The target was a MarR family transcriptional regulator from Marinitoga.

Target sequence: MIVLIKELKEDLKKYVSEQFKDIGLTSSQWMLMGVLMKNGNMKITDLSRRLGLSNSTVSGIIDRLEKQGYVTRKRDEKDKRKVFIEITDKFKKTTQKSHIDIQKKVEEKLSKISDKEINKIIEGLKLLKKIFQGE

Starting minibinder sequence: STDEVFIELLISYLEKYRDGGEDPEATQLAFYYLPFFLLAFDDNNPKLNAALEEVSEEMIADLQ

Modelled complex:
Amino acid sequence: MIVLIKELKEDLKKYVSEQFKDIGLTSSQWMLMGVLMKNGNMKITDLSRRLGLSNSTVSGIIDRLEKQGYVTRKRDEKDKRKVFIEITDKFKKTTQKSHIDIQKKVEEKLSKISDKEINKIIEGLKLLKKIFQGE
Amino acid sequence: STDEVFIELLISYLEKYRDGGEDPEATQLAFYYLPFFLLAFDDNNPKLNAALEEVSEEMIADLQ
Repeated sequence: MIVLIKELKEDLKKYVSEQFKDIGLTSSQWMLMGVLMKNGNMKITDLSRRLGLSNSTVSGIIDRLEKQGYVTRKRDEKDKRKVFIEITDKFKKTTQKSHIDIQKKVEEKLSKISDKEINKIIEGLKLLKKIFQGE
Repeated sequence: STDEVFIELLISYLEKYRDGGEDPEATQLAFYYLPFFLLAFDDNNPKLNAALEEVSEEMIADLQ
């Protein structure tokens, strides 16, 4: 059970990293994009707090992502000092093929294991959810 | 939390894969989150590693 999850995780991580290597995102940039995906549009100060990085470091990451067209800065209409960071449609469209390719890779791995092994992974994930999330 | 939602999406995907069913919207969401989980929530999480070991231990199997 745990060996199958670890092997799947390690193989998938390597594959996903290669799929997105040419997009030019570092691990820190992926963390920022992940936080935006999880929480929606966010201010730089909120991103800095969540990422444990200085405002200047986060601003530099955002500058690079904005030059690539993956995020945009939007000023709040009510308070012009508030600037929110938003993921663009370009990023979503650019990664769409990669999501399909990743699904195919996962299904290639799943085709090599039995329904009983899939059931053990499902049982493990359900227990992991309870342990890790306090259920 | 977003991590709990992703785990639930992954469970749902695997159940449908096993049973030959389809849920394209849930599948799309699961694989939309997967890169962020893998690349952002990586090897630096000792709580995840400890939880995976706890799941595999004999005492947890005895509780089932």

All structures and binding effects described here were computed, and none was measured.

Round 1 made the replacements Y13H/E15D in helix 1 of the starting binder, the first incumbent. Binder Tyr13 had hydrogen-bonded to target Glu107 and rested against Leu110, while binder Glu15 had touched target Ile122 and formed a salt bridge with Lys126. For binding to the target, Y13H/E15D was predicted to be severely detrimental. The variant could not be placed reliably on the target. The shorter side chains may have fallen short of their polar partners, though neither was tested alone.

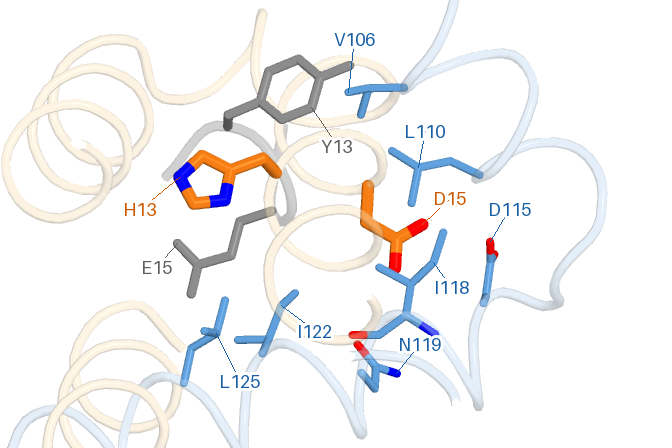
Y13H/E15D near target Leu110 and Ile122, with old side chains in gray, new ones in orange and target residues in blue. These views use one predicted model apiece and draw its polar contacts as dashes; some don't hold up in repeat predictions, and the text doesn't count them.

Round 2 tried L10D/L14E, also in helix 1. Binder Leu10 had lain against target Leu125, and binder Leu14 against target Leu110 and Ile122. The variant was expected to bind far less avidly than the incumbent. No dependable binding mode emerged, probably because burying carboxylates against this aliphatic patch would strip them of water without offering a compensating charge.

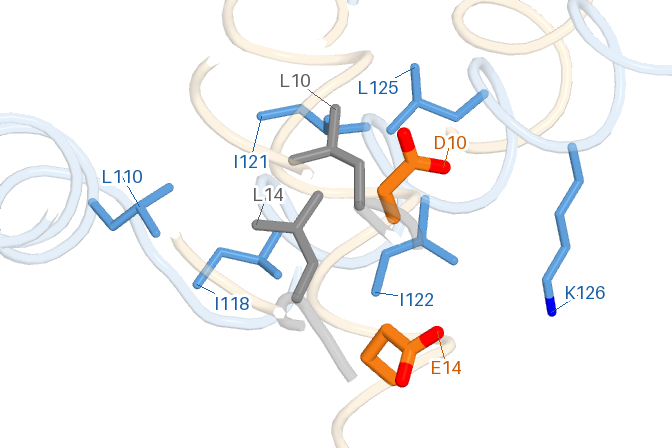
L10D/L14E beside target Leu110, Ile122 and Leu125.

Round 3 introduced Y17W/L39Y. In helix 1, binder Tyr17 had contacted target Glu107, Leu110 and Ile118 and hydrogen-bonded to the Ser111 backbone. In helix 2, binder Leu39 had met target Val16, Ser17 and Trp30. The computed binding verdict was steady, and the incumbent stayed. Trp17 lay against target Glu107, Leu110 and Ser111 without the hydrogen bond, and Tyr39 only grazed target Ser17. New contacts elsewhere, including binder Tyr32 with target Trp30, may have offset the losses.

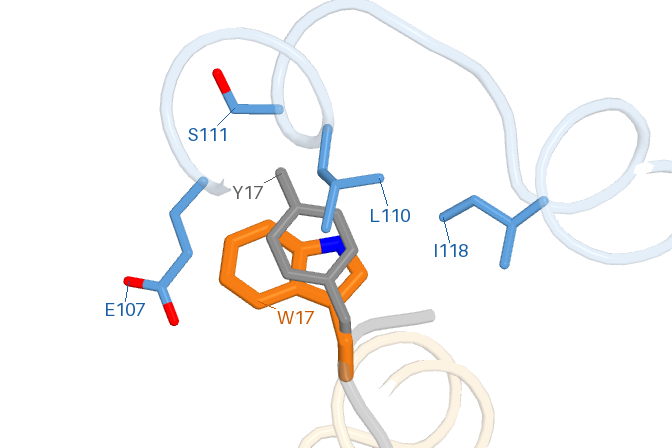
Y17W with target Glu107, Leu110, Ser111 and Ile118.

Round 4 placed F36L/L38K in helix 2. Binder Phe36 had leaned on target Trp30 and Gly34, and binder Leu38 on target Leu12, Lys13 and Val16. The pair was modelled as highly detrimental to binding, and no credible complex was found. A lysine would plausibly be unwelcome among hydrophobic residues and next to target Lys13, but its effect could not be separated from the loss of the aromatic ring.

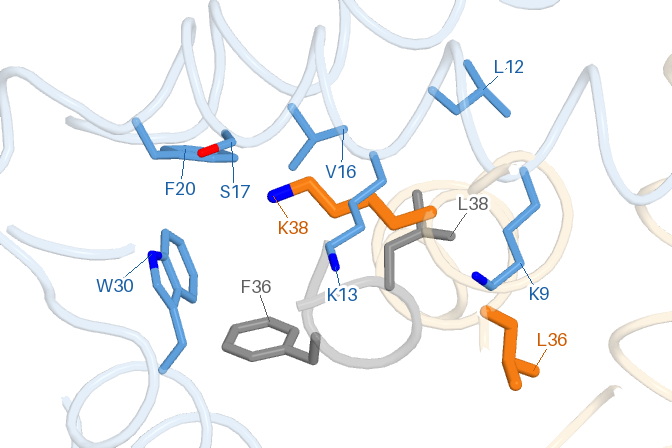
F36L/L38K near target Leu12, Lys13, Val16 and Trp30.

Round 5 combined L14Q/A40Q. Binder Leu14 had sat against target Leu110 and Ile122, and binder Ala40, at the end of helix 2, against target Met31. The variant was predicted to bind much less avidly than the incumbent. Its position on the target was left uncertain. Together with round 2, this suggested that even an uncharged polar group suited position 14 poorly, although Gln40 may have contributed.

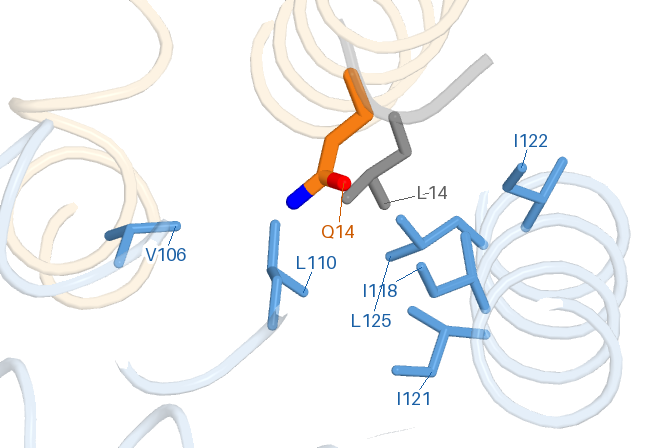
L14Q among target Leu110, Ile118 and Ile122.

Round 6 made I7L/R18K in helix 1. Binder Ile7 had touched target Leu125 and Lys129, while binder Arg18 had touched target Asp115 and hydrogen-bonded to Asn119. Predicted binding worsened. Leu7 kept target Lys129 but exchanged Leu125 for Leu128 and Phe132, and Lys18 kept the bond to target Asn119 but left Asp115. Since charge and hydrophobicity were preserved, side-chain shape probably mattered at one or both sites.

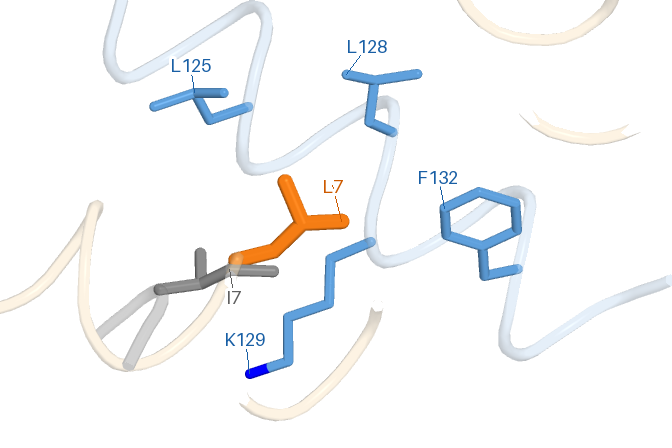
I7L with target Leu125, Leu128, Lys129 and Phe132.

Round 7 tested L38M/A40R/L52I. Binder Leu38 had contacted target Leu12, Lys13 and Val16, binder Ala40 had met target Met31, and binder Leu52 in helix 3 had met target Ile2 and Leu128. For binding, the combination was computed to be detrimental. The binder shifted, leaving Met38 against target Lys13 with a backbone hydrogen bond, Arg40 just brushing that lysine, and Ile52 on target Met31. Reduced hydrophobic contact at position 38 and the lost bond from binder Tyr13 to target Glu107 were possible causes.

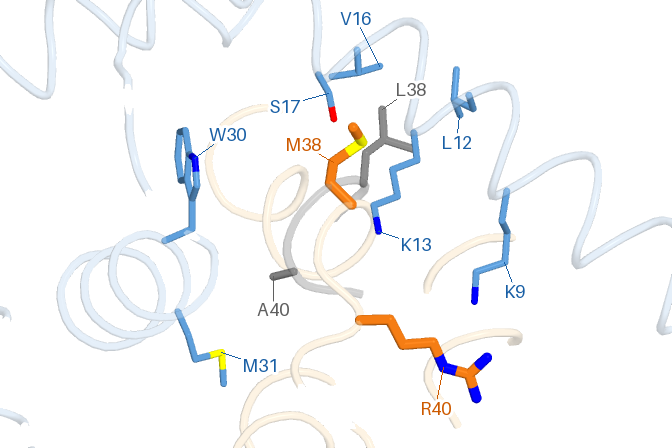
L38M/A40R near target Lys13, Val16, Trp30 and Met31.

Round 8 brought in L39D/N45T/L52Y. Binder Leu39 had rested on target Val16, Ser17 and Trp30, and binder Leu52 on target Ile2 and Leu128. Asn45, in a binder loop, had no lasting partner. The variant was expected to bind less avidly than the incumbent. In a shifted complex, Asp39 scarcely reached target Lys13, Thr45 remained free and Tyr52 touched target Met1. Giving up the leucine's hydrophobic contacts likely accounted for part of the decline.

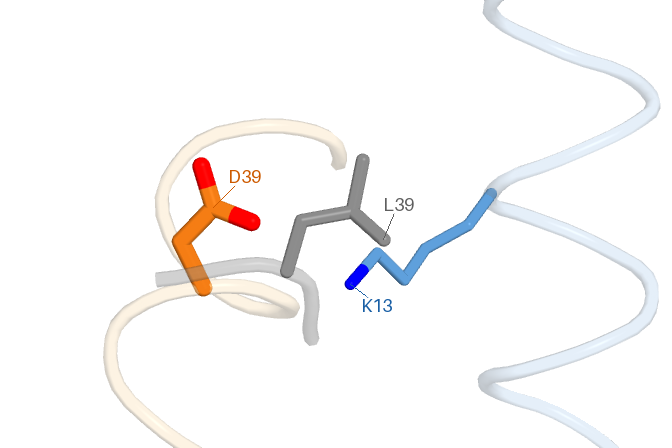
L39D beside target Lys13.

Round 9 made L14D/F31L/F36M. Binder Leu14 had contacted target Leu110 and Ile122, and binder Phe36 target Trp30 and Gly34. Binder Phe31, in helix 2, had lain against target Ile102, Gln103 and Val106, with a backbone hydrogen bond to His99. Modelled binding worsened sharply, and no trustworthy arrangement was obtained. A polar residue at position 14 was again a reasonable suspect, though both phenylalanines were removed at the same time.

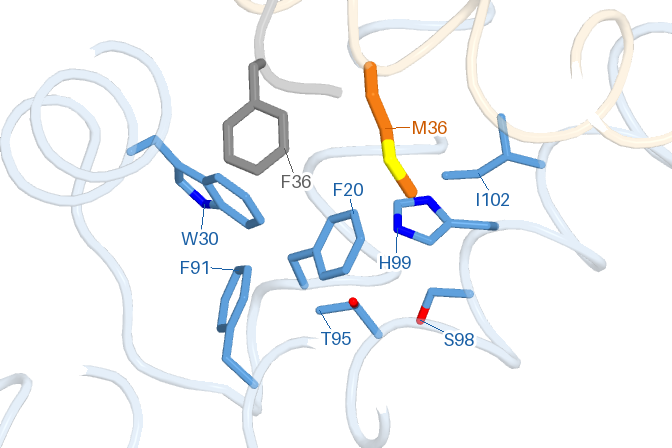
F36M near target Phe20, Trp30 and His99.

Round 10 tried G21P/A51N, still on the starting design. Binder Gly21 in helix 1 had made no stable target contact, and binder Ala51 in helix 3 had touched target Ile131. For binding to the target, G21P/A51N was predicted to be strongly beneficial, and the variant became the incumbent. Pro21 had no regular partner either, but the binder repositioned. Asn51 now lay against target Leu51 and hydrogen-bonded to its backbone. Binder Asp3 and Phe6 reached target Ile5, and Asp3 paired with target Lys9, while binder Tyr13 lost its bond to target Glu107. Proline may have restricted the backbone in a way that favored this arrangement, but neither replacement was tried alone.

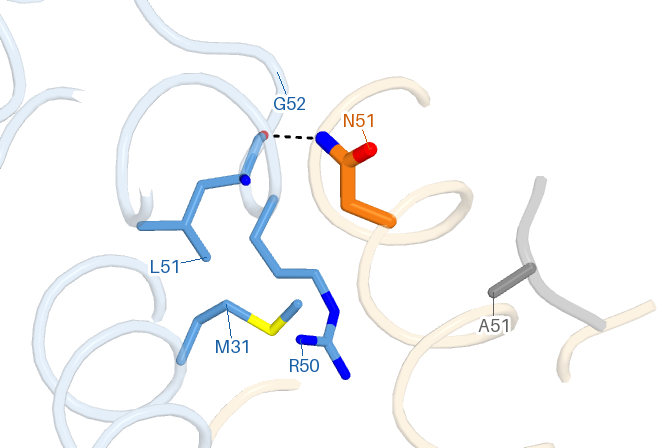
A51N with target Met31, Arg50, Leu51 and Gly52.

Round 11 added P35T/F41Y. In helix 2, binder Pro35 had touched target His99. In the following loop, binder Phe41 had rested on target Lys9 and made backbone hydrogen bonds to Lys13 and Ser27. The variant was predicted to bind more avidly than the incumbent and replaced it. Thr35 contacted target Val16, while Tyr41 kept the earlier interactions and also leaned on target Lys13. Binder Tyr13 regained its bond to target Glu107. Removing a proline from within helix 2 may have let it settle more comfortably.

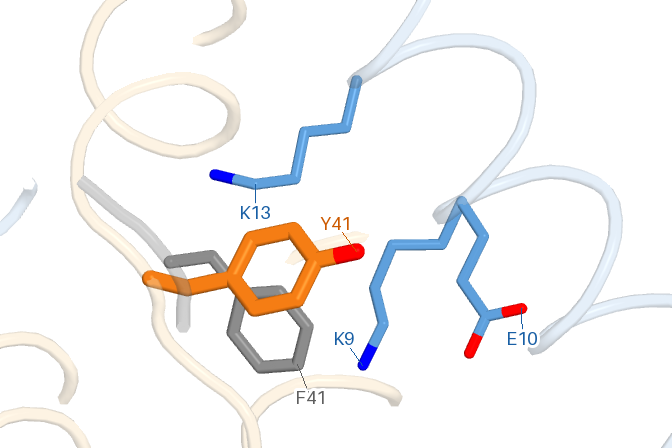
F41Y beside target Lys9, Glu10 and Lys13.

Round 12 restored two starting residues with Y41F/N51A. Binder Tyr41 had lain against target Lys9 and Lys13, and binder Asn51 had bonded to the backbone of target Leu51. Predicted binding held steady, so the incumbent kept Tyr41 and Asn51. Phe41 retained its backbone hydrogen bonds and its contact with target Lys9, and Ala51 still touched target Leu51. The hydroxyl and amide thus seemed dispensable, pointing to Pro21 and Thr35 as the likelier sources of the earlier gains.

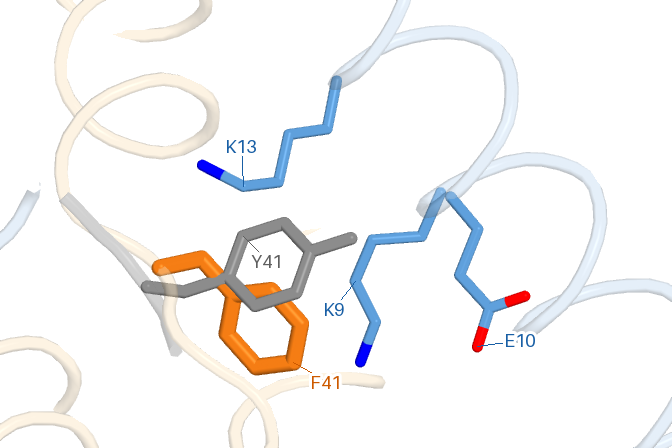
Y41F beside target Lys9, Glu10 and Lys13.

Round 13 introduced F36T/A40I/V55F. Binder Phe36 had contacted target Trp30, Met31 and Gly34. Binder Ala40 had shared target Trp30 and Met31 and made a backbone hydrogen bond to Ser27, while binder Val55 in helix 3 had touched target Val35. The set was computed to be beneficial for binding and was carried forward. Thr36 made no persistent contact, Ile40 kept the alanine's interactions with a larger side chain, and Phe55 spread across target Met31, Gly34, Val35 and Lys38. The two larger residues plausibly took over the surface that Phe36 vacated, so the replacements may have worked together.

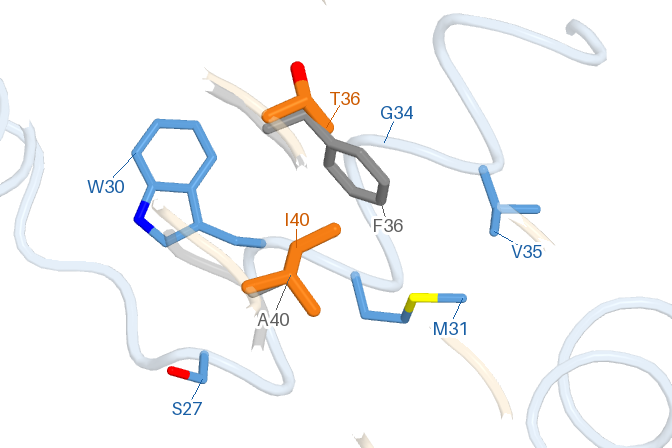
F36T/A40I near target Ser27, Trp30, Met31 and Gly34.

Round 14 tested L10K/L39R. Binder Leu10 had touched target Leu125. Binder Leu39 had nestled among target Val16, Phe20 and Trp30, with backbone hydrogen bonds to Lys13 and Ser27. The variant was expected to bind far less avidly than the incumbent. It found no convincing placement, presumably because at least one of these hydrophobic sites could not accommodate a charge. That reading also fitted the aspartates of rounds 2 and 8.

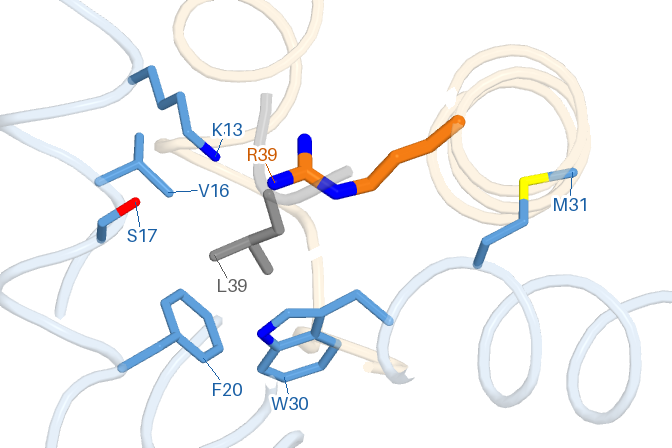
L39R among target Val16, Phe20 and Trp30.

Round 15 placed L52F/E54M in helix 3. Binder Leu52 had only skimmed target Met31, and binder Glu54 had barely reached target Arg50. Computed binding worsened. Phe52 settled against target Met31, and Met54 found no regular partner. The hydrogen bonds from binder Leu39 to target Lys13 and from binder Lys47 to target Gly52 disappeared, as did the contact of binder Leu48 with target Ser28. The bulkier ring may have displaced its neighbors, and removing an acid near target Arg50 may also have cost something.

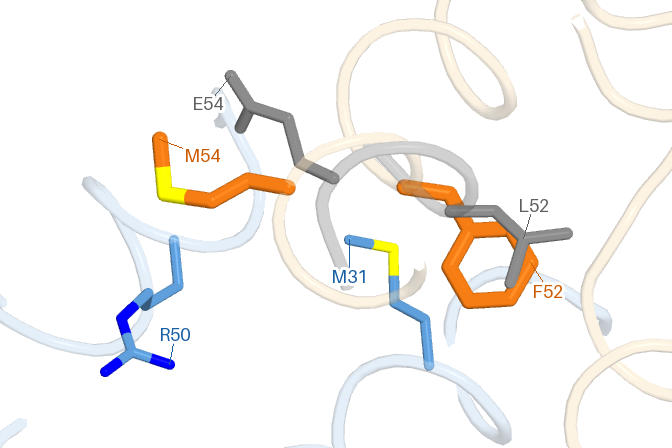
L52F/E54M with target Met31 and Arg50.

Round 16 made V5A/E22K in helix 1, where neither binder Val5 nor Glu22 had consistently touched the target. For binding, the pair was predicted to be neutral, and it was not kept. Ala5 and Lys22 also stayed out of the interface, which probably explained why even a charge reversal was tolerated.

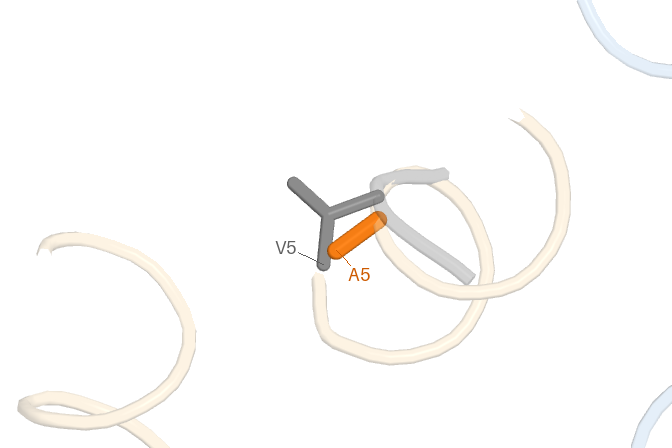
V5A, with no target residue close enough to be drawn.

Round 17 combined F6V/I40S/F55T. Binder Phe6 in helix 1 had covered target Leu8, Lys9 and Leu12. Binder Ile40 had rested on target Trp30 and Met31, and binder Phe55 on target Met31, Gly34, Val35 and Lys38. The variant was modelled as binding less avidly than the incumbent. Val6 reached only target Lys9, and Thr55 made merely glancing contacts. Ser40 still met target Trp30 and Met31 and hydrogen-bonded to the Met31 backbone, but this apparently did not repay the hydrophobic surface lost across the three sites.

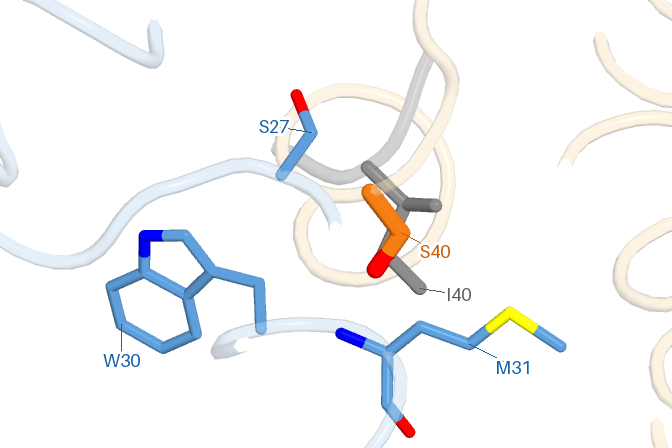
I40S with target Ser27, Trp30 and Met31.

Round 18 tried Q28R/N51A. Binder Gln28 in helix 2 had brushed target Ile100 and Gln103, while binder Asn51 had touched target Met31 and bonded to the Leu51 backbone. The predicted binding verdict was steady, leaving the incumbent in place. Arg28 only grazed target Gln103, and Ala51 rested on target Leu51. As in round 12, the asparagine's hydrogen bond appeared to add little.

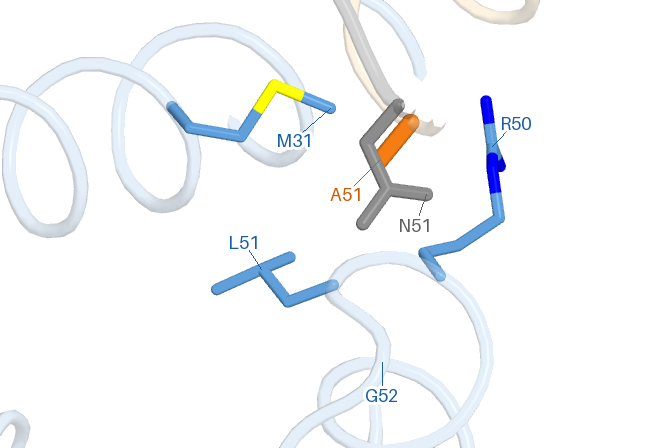
N51A with target Met31, Arg50, Leu51 and Gly52.

The best design overall came from round 13 and carried G21P/P35T/F36T/A40I/F41Y/A51N/V55F. It was predicted to bind far better than the starting design, with a confidently modelled interface.

Final sequence: STDEVFIELLISYLEKYRDGPEDPEATQLAFYYLTTFLLIYDDNNPKLNANLEEFSEEMIADLQ

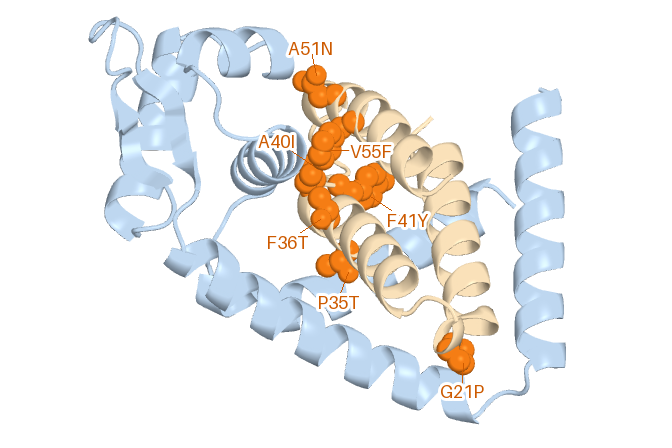
The final complex, with the target in pale blue, the binder in pale orange and the side chains that differ from the start as orange spheres.

The predictions favored a hydrophobic face on binder helix 1, with Phe6 against target Leu8 and Leu12, and binder Ile7, Leu10, Ile11 and Leu14 along target Leu110, Ile122 and Leu125. Around that face, binder Asp3, Glu8 and Glu15 paired with target Lys9, Lys129 and Lys126, respectively. The long side chains of binder Tyr13, Tyr17 and Arg18 supplied hydrogen bonds to target Glu107, Ser111 and Asn119.

In helices 2 and 3, the favored arrangement put nonpolar bulk at binder positions 31, 38, 39, 40 and 55. Phe31 met target Ile102 and Val106, binder Leu38, Leu39 and Ile40 covered target Leu12, Val16, Phe20, Trp30 and Met31, and binder Phe55 extended that cover to target Val35. The backbone of binder residues 38 to 41 added hydrogen bonds to target Lys13 and Ser27. Proline at binder position 21 and threonine at 35 accompanied predicted gains, positions 5, 22, 28, 41 and 51 tolerated the alternatives tried, and Phe36 could be spared when Ile40 and Phe55 came in.

Although replacements were always tested in groups, the predictions argued against polar residues at binder position 14, charges at 10, 38 or 39, shortening 13 and 15 together, and shrinking 6, 40 and 55 together.